# A two-helix minibinder against a putative pre-16S rRNA nuclease

The starting design is a 76-residue minibinder that lays two helices across its target, a putative pre-16S rRNA nuclease from a Marinimicrobia bacterium. Nothing here has been made or tested: structures and binding effects alike are computed.

Target sequence: MGRVLGIDYGDVRVGLALSDELKIISSPFKTVRNEGIDKVVELIKGEVLKNDVDTIVIGVPKSLQGDVTEQTRKVLLFIDKLRNSVDVPVEEVDERFSSVEAVRVVHLKGKKAGHSKDEVNKIAASIILQTYLDSISYERER

Starting binder: MSEEERRRRIRELRERYRRIREEAEREFMEAFREYKESGEDDDELFEKLAEAYDYAAEVMEETARRGKRQLEEILQ

Predicted starting complex, target first:
């Protein structure tokens, strides 16, 4: 029985969230600087071991018009590298139809609204993770 | 505590905090829709959106903190 690690992968910062061991509740965990894909992958491997993670979930930004953006390509490359480096499943969460877009708009347009910019990445990661946790709780209760 | 009682309390905890989170998210997304419909160029609507974000983020952190504590008590 292990935790789920949620990831919001950004160019400058990577947001992390962790679940409890029963996979009920997501908590914002930390934000780290993105010092390169290989360094981020190594950091994630360390967190998987340290926190008894058995599943990773990652938000994928998608264009509603079907275009693959530069950010989409970077996230997909990160996912590929991560899958080749860890022994746990890496699941993709579709960010469309979630509040993650709204969180990003507040960040991009905002003066500070009571939260630091570091907090935004781990808040986004926590939303991504909770979306996943809610989806699997429905299947378990059937 | 029996295993059946433990499962019931966990289910109640999950549903309680899910409802609280969904209400705050609904308020946030309503503010977001208003802001988008304005053309994303209305300062008063943006401030409303930012306030709704702050509230939703606070709710997320508080439900995580309280929920983890209550879950630990159930599993004791």
């Amino acid at each position: 029985m292990g935790r789920v690690l949620g990831i919001d992968y950004g160019d400058v910062r990577v947001g992390l969230a962790l679940s409890d061991e029963l996979k009920i509740i997501s908590s914002p965990f930390k934000t780290v600087r993105n010092e390169g894909i290989d360094k981020v992958v190594e950091l994630i491997k360390g967190e998987v071991l340290k926190n008894d993670v058995d599943t990773i979930v990652i938000g994928v930004p998608k264009s509603l018009q079907g275009d693959v953006t530069e950010q989409t390509r970077k996230v997909l490359l990160f996912i590929d590298k991560l899958r080749n480096s860890v022994d746990v499943p890496v699941e993709e969460v579709d960010e469309r139809f979630s509040s993650v877009e709204a969180v990003r708009v507040v960040h991009l347009k905002g003066k500070k609204a009571g939260h630091s910019k570091d907090e935004v990445n781990k808040i986004a990661a926590s939303i991504i993770l909770q979306t996943y946790l809610d989806s699997i709780s429905y299947e378990r209760e059937r | 505590m029996s295993e059946e009682e433990r499962r019931r309390r966990i289910r109640e905890l999950r549903e309680r905090y899910r409802r609280i989170r969904e209400e705050a998210e609904r308020e946030f997304m309503e503010a977001f829709r208003e802001y988008k419909e304005s053309g994303e160029d209305d300062d008063e609507l943006f401030e409303k959106l930012a306030e709704a974000y702050d509230y939703a983020a606070e709710v997320m952190e508080e439900t995580a903190r309280r929920g983890k504590r209550q879950l630990e008590e159930i599993l004791q």

On binder helix 1, Phe28 and Phe32 lie against the target helix carrying Ala102, Val105 and Val106, while Arg14, Arg21 and Lys36 form salt bridges with target Glu141, Asp134 and Glu101. Binder helix 2 runs from target Val106 past Ile123 to the loop containing Leu22 and Ile24. Each trial mutates the reference, the best binder so far.

## Trial 1: Phe32→Tyr

According to the structural model, Phe32→Tyr greatly decreases binding. In helix 1, the original ring rests on target Glu101, Ala102 and Val105. The added hydroxyl may lack room or a polar partner, but the variant has no reliable pose to inspect.

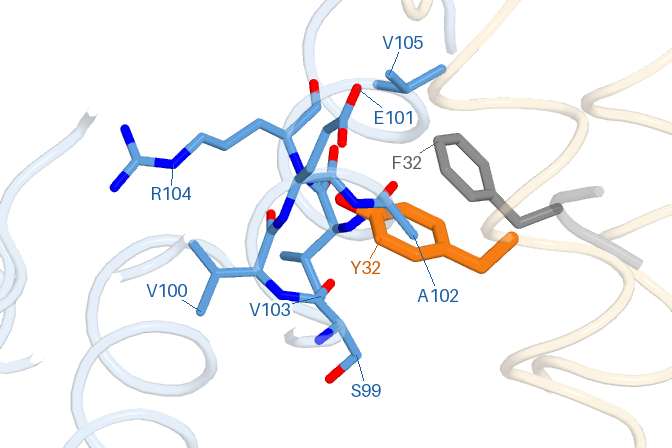
Phe32→Tyr laid onto the earlier pose near target Glu101, Ala102 and Val105, with the old side chain gray, the new one orange and target residues blue. In every panel, a dashed line is a polar contact in that particular model; only those that persist from model to model count as bonds in the text.

## Trial 2: Arg14→Tyr

Engineered into the reference, Arg14→Tyr is predicted to loosen binding. Tyrosine keeps this helix 1 position's contacts with target Ile24 and Ser137, but trades the Glu141 salt bridge for a hydrogen bond to Asp134. A positive charge probably suits this acidic patch better.

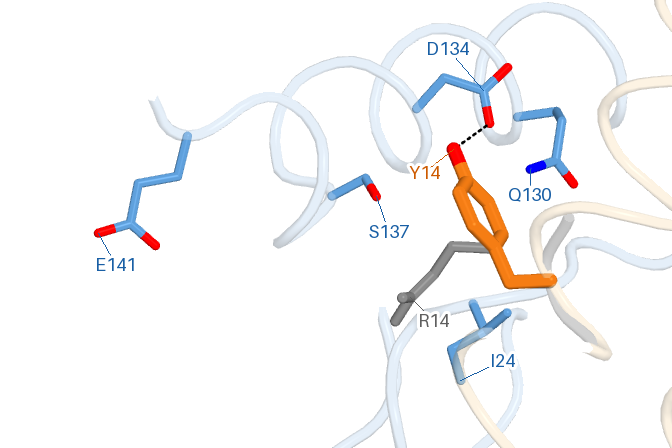
Arg14→Tyr with target Ile24, Asp134, Ser137 and Glu141.

## Trial 3: Lys68→Asn

Following Lys68→Asn, predicted binding is enhanced, and this variant becomes the reference. The helix 2 lysine only grazes target Ile25 and Ser27, whereas the shorter asparagine hydrogen-bonds to Ser27. Binder Glu61 also no longer sits close to the like charge of target Glu119. Both changes plausibly help.

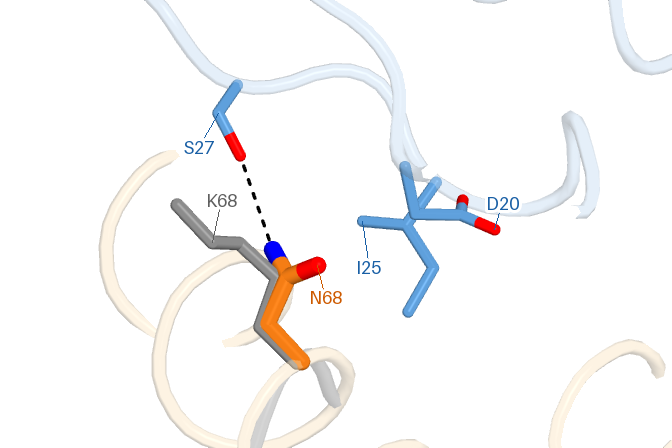
Lys68→Asn with target Asp20, Ile25 and Ser27.

## Trial 4: Arg14→Pro

Arg14→Pro makes the binder a much poorer partner in the model. Proline still touches target Ile24, but the Ser137 contact and Glu141 salt bridge disappear, and the pose shifts. Lacking a backbone NH, proline may also distort helix 1, compounding the loss of charge.

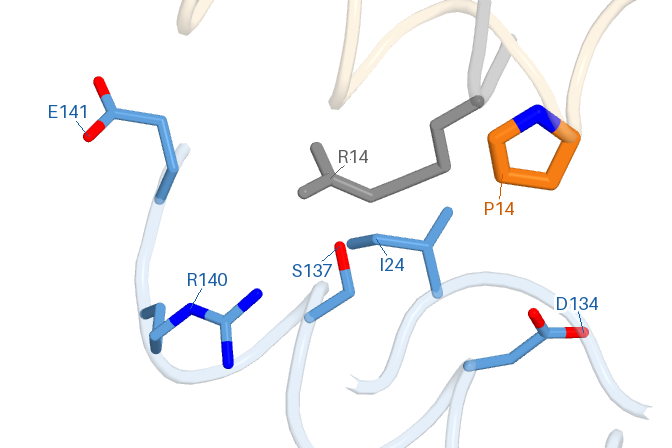
Arg14→Pro with target Ile24, Ser137 and Glu141.

## Trial 5: Phe28→Gln and Leu49→Ile

Computed binding under Phe28→Gln and Leu49→Ile is impaired. In helix 1, glutamine hydrogen-bonds to target Ser99 but gives up the ring's contacts with Ala102, Val103 and Val106. In helix 2, Ile49 touches target Val106 as leucine does. Lost nonpolar packing is the likelier cause, though neither mutation is tried alone.

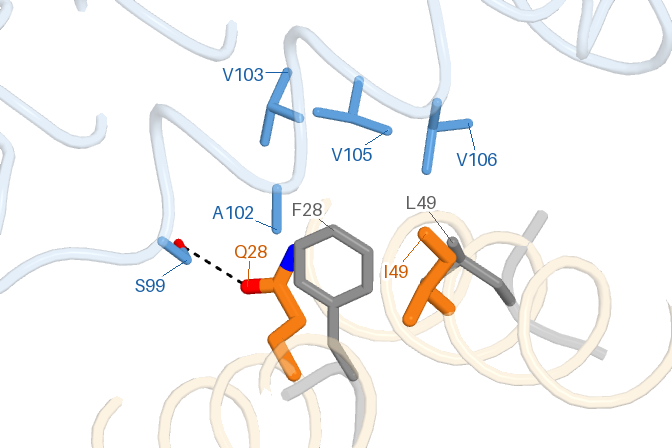
Phe28→Gln and Leu49→Ile with target Ser99, Ala102, Val103 and Val106.

## Trial 6: Glu25→Ile and Leu71→Ser

The structural model has Glu25→Ile with Leu71→Ser decreasing binding. Binder position 25, in helix 1, switches from target Ser99 to Ile127. Ser71, in helix 2, adds a hydrogen bond to target Asp20, which leucine simply leans on. Elsewhere, binder Phe28 loses target Val106 and binder Met60 loses target Pro28, so the new contacts may not repay the disturbed packing.

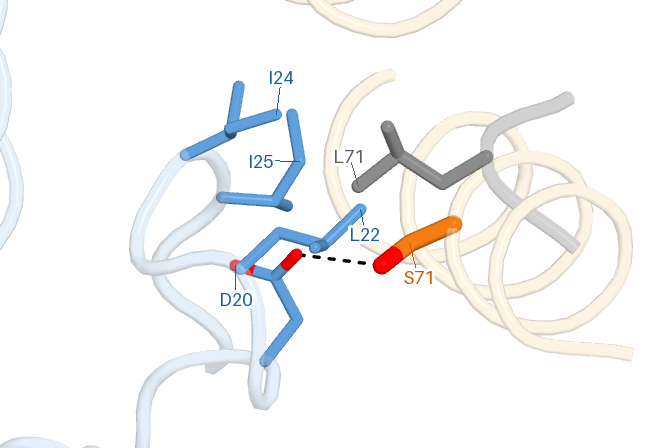
Leu71→Ser with target Asp20, Leu22 and Ile24.

## Trial 7: Leu49→Val and Leu75→Phe

Introduced together, Leu49→Val and Leu75→Phe are expected to loosen binding severely. These helix 2 leucines contact target Val106 and Leu22, respectively. Valine is shorter and less suited to helices, while phenylalanine is bulkier. With no dependable pose, either could be responsible.

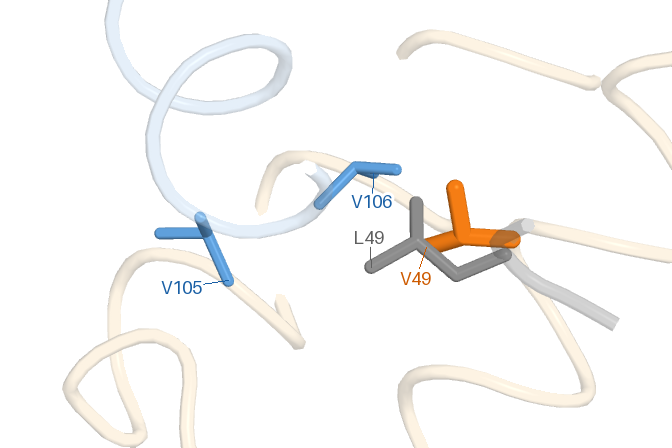
Leu49→Val laid onto the earlier pose beside target Val105 and Val106.

## Trial 8: Phe46→Trp

Following Phe46→Trp, modelled binding is sharply reduced. In helix 2, phenylalanine lies against target Lys109 and Gly110. Tryptophan contacts Val106 and Lys109, but the pose shifts and binder Met60 leaves target Pro28. The larger ring may fit only by displacing the binder.

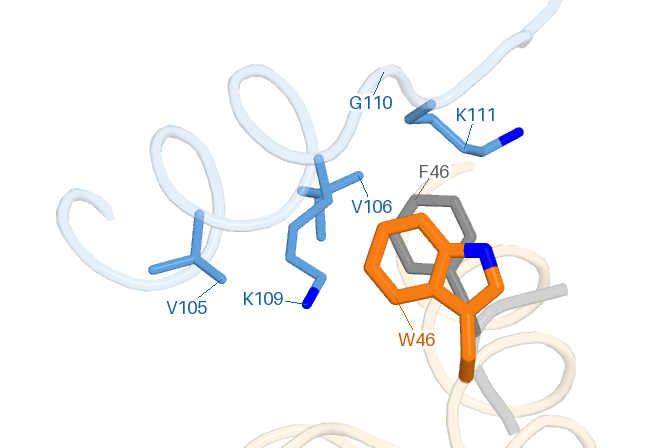
Phe46→Trp with target Val106, Lys109 and Gly110.

## Trial 9: Leu13→Ile and Phe28→Tyr

With Leu13→Ile and Phe28→Tyr, both in helix 1, the design is predicted to bind worse. Ile13 keeps little of leucine's contact with target Ile25. Tyr28 hydrogen-bonds to target Ser99 and retains Ala102, but loses Val103 and Val106. As with glutamine, a polar group seems to draw this side chain off the valines, although the paired mutation again clouds the cause.

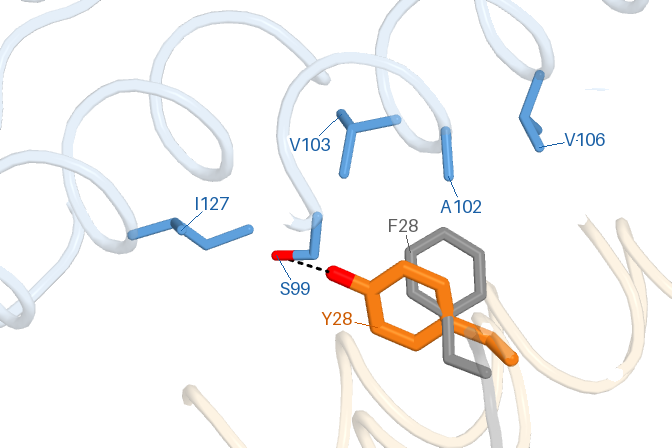
Phe28→Tyr with target Ser99, Ala102, Val103 and Val106.

## Trial 10: Phe32→Met

Predicted binding under Phe32→Met is heavily impaired. Methionine only brushes target Glu101 and loses Ala102 and Val105, while neighboring binder residues also shed contacts. Since tyrosine fares poorly too, the site appears to need a flat, rigid ring without a polar tip.

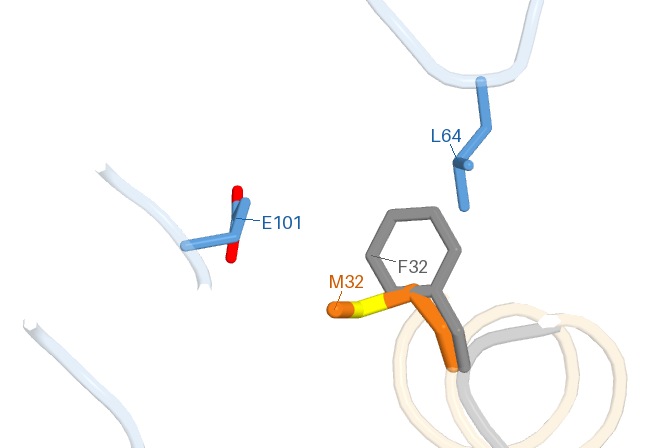
Phe32→Met near target Glu101, with the old binder laid onto the new pose.

## Trial 11: Glu22→Ser and Glu61→Phe

According to the model, Glu22→Ser with Glu61→Phe increases binding, and the pair is carried into the reference. Binder position 22, in helix 1, has no lasting target contact either way. In helix 2, Phe61 meets target Pro28 and Ile123 as glutamate does, but a nonpolar ring should suit them better than a carboxylate. Binder Tyr35 also gains a hydrogen bond to target Lys109. Phe61 is the more plausible contributor, but its effect is not isolated.

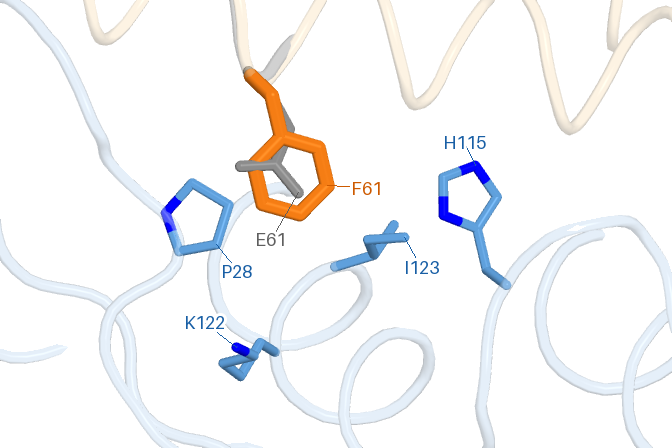
Glu61→Phe with target Pro28, His115 and Ile123.

## Trial 12: Leu45→Ala and Phe46→Glu

Built into the reference, Leu45→Ala and Phe46→Glu loosen computed binding. Position 45 of helix 2 makes no consistent target contact before or after. Glu46 leaves target Val106 and Lys109 for Lys111 without forming a salt bridge, and binder Lys36 loses its bridge to target Glu101. The nearby lysines apparently do not make an acid a good substitute for nonpolar packing.

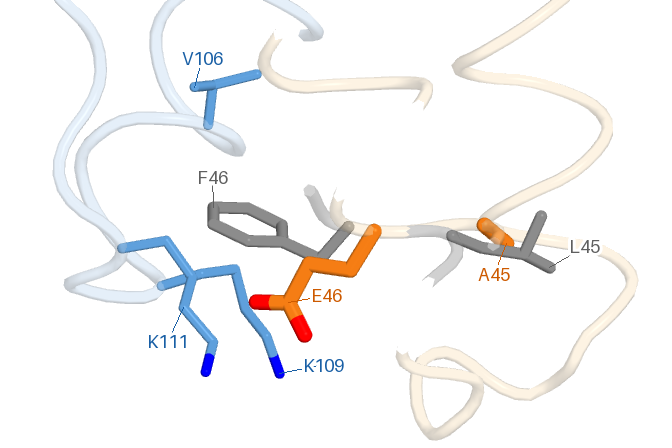
Phe46→Glu and Leu45→Ala with target Val106, Lys109 and Lys111.

## Trial 13: Phe46→Leu and Gly67→Trp

Following Phe46→Leu and Gly67→Trp in helix 2, predicted binding is essentially unaltered, so the reference stays. Leu46 keeps target Lys109 but loses Val106. Where glycine scarcely reaches target Ile25, Trp67 covers Asp20, Ile24 and Ile25 and hydrogen-bonds to Asp20. However, binder Ile10 and Leu13 lose their contacts with that loop, so gains and losses may cancel.

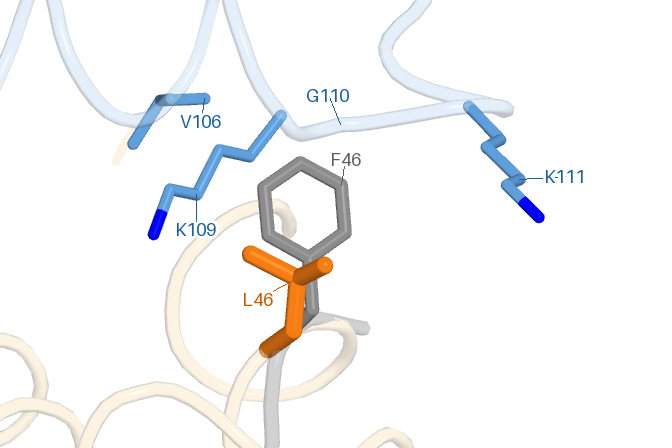
Phe46→Leu with target Val106 and Lys109.

## Trial 14: Ala50→Leu and Ala56→Phe

With Ala50→Leu and Ala56→Phe, the design is expected to bind about as well as the reference, which is retained. Neither helix 2 alanine holds a target contact, whereas Leu50 reaches target His115 and Phe56 reaches target Ile127. New salt bridges appear, but binder Tyr53 loses target His115, and the hydrogen bonds to target Lys109 vanish. The added bulk seems mainly to redistribute contacts.

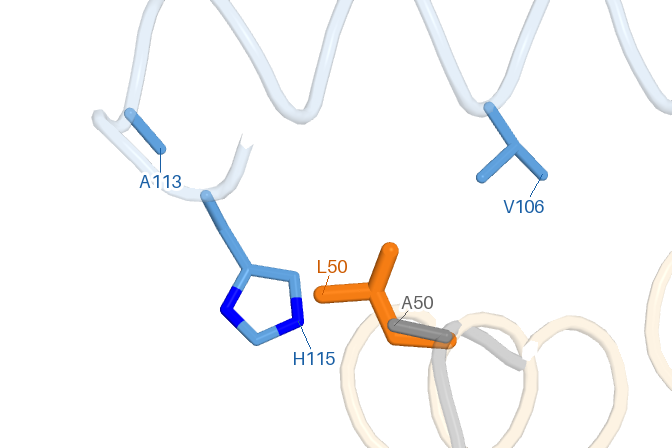
Ala50→Leu with target Val106, Ala113 and His115.

## Trial 15: Glu58→Ala

Modelled binding under Glu58→Ala is greatly impaired. The helix 2 glutamate only skims target His115, and alanine makes no steady contact. The pose shifts and binder Arg21 exchanges its salt bridge with target Asp134 for hydrogen bonds, but the local contacts do not explain so large an effect.

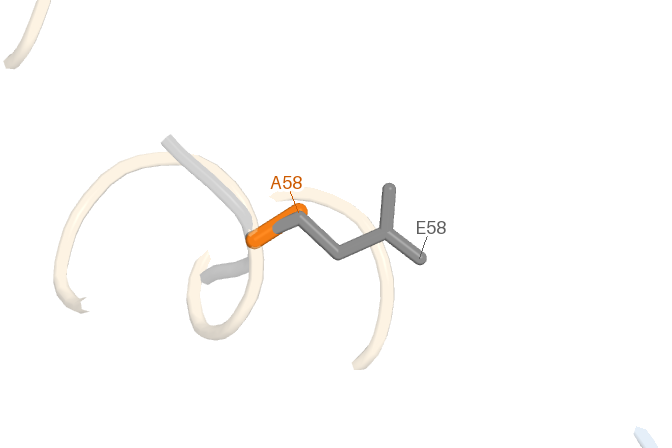
Glu58→Ala, with no target residue near enough to draw.

## Trial 16: Phe46→Arg and Ala64→Leu

The model indicates that Phe46→Arg with Ala64→Leu decreases binding drastically. In helix 2, Phe46 rests on target Val106 and Lys109, and Ala64 on target Ser27. Arginine could be repelled by the lysine, and leucine could crowd the serine's strand, but no trustworthy pose emerges to distinguish these possibilities.

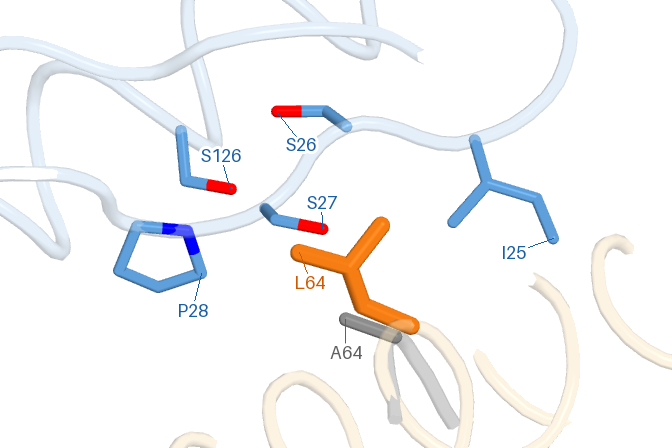
Ala64→Leu laid onto the earlier pose near target Ser26, Ser27 and Pro28.

## The final design

The best design comes from trial 11 and carries Glu22→Ser, Glu61→Phe and Lys68→Asn. It is predicted to bind far better than the start, with a confidently modelled interface.

Final binder: MSEEERRRRIRELRERYRRIRSEAEREFMEAFREYKESGEDDDELFEKLAEAYDYAAEVMFETARRGNRQLEEILQ

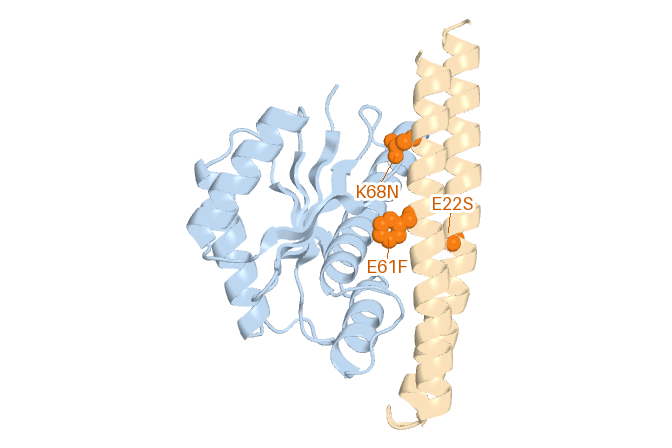
The final complex, with the target pale blue, the binder pale orange and side chains that differ from the start as orange spheres.

## What this target wants

The predictions favor nonpolar packing along the target helix from Ala102 to Lys109: phenylalanine at binder positions 28, 32 and 46, alongside Leu49 and Tyr53. Leucine may be tolerable at 46, though it appears only with a second mutation. Binder Met60 and Phe61 cover target Pro28 and Ile123, and binder Ile10, Leu13, Leu71 and Leu75 meet the loop around target Ile24.

The favored polar residues have specific partners: binder Arg14 with target Glu141, binder Arg21 with target Asp134, and binder Asn68 with target Ser27. Glu58 is worth keeping, although its role is unclear.

The predictions argue against proline at binder position 14, tyrosine or methionine at 32, and tryptophan at 46. Less directly, they discourage polar groups at 28, charge at 46 and bulk at 64. Extra contacts bring no evident gain when they displace existing ones.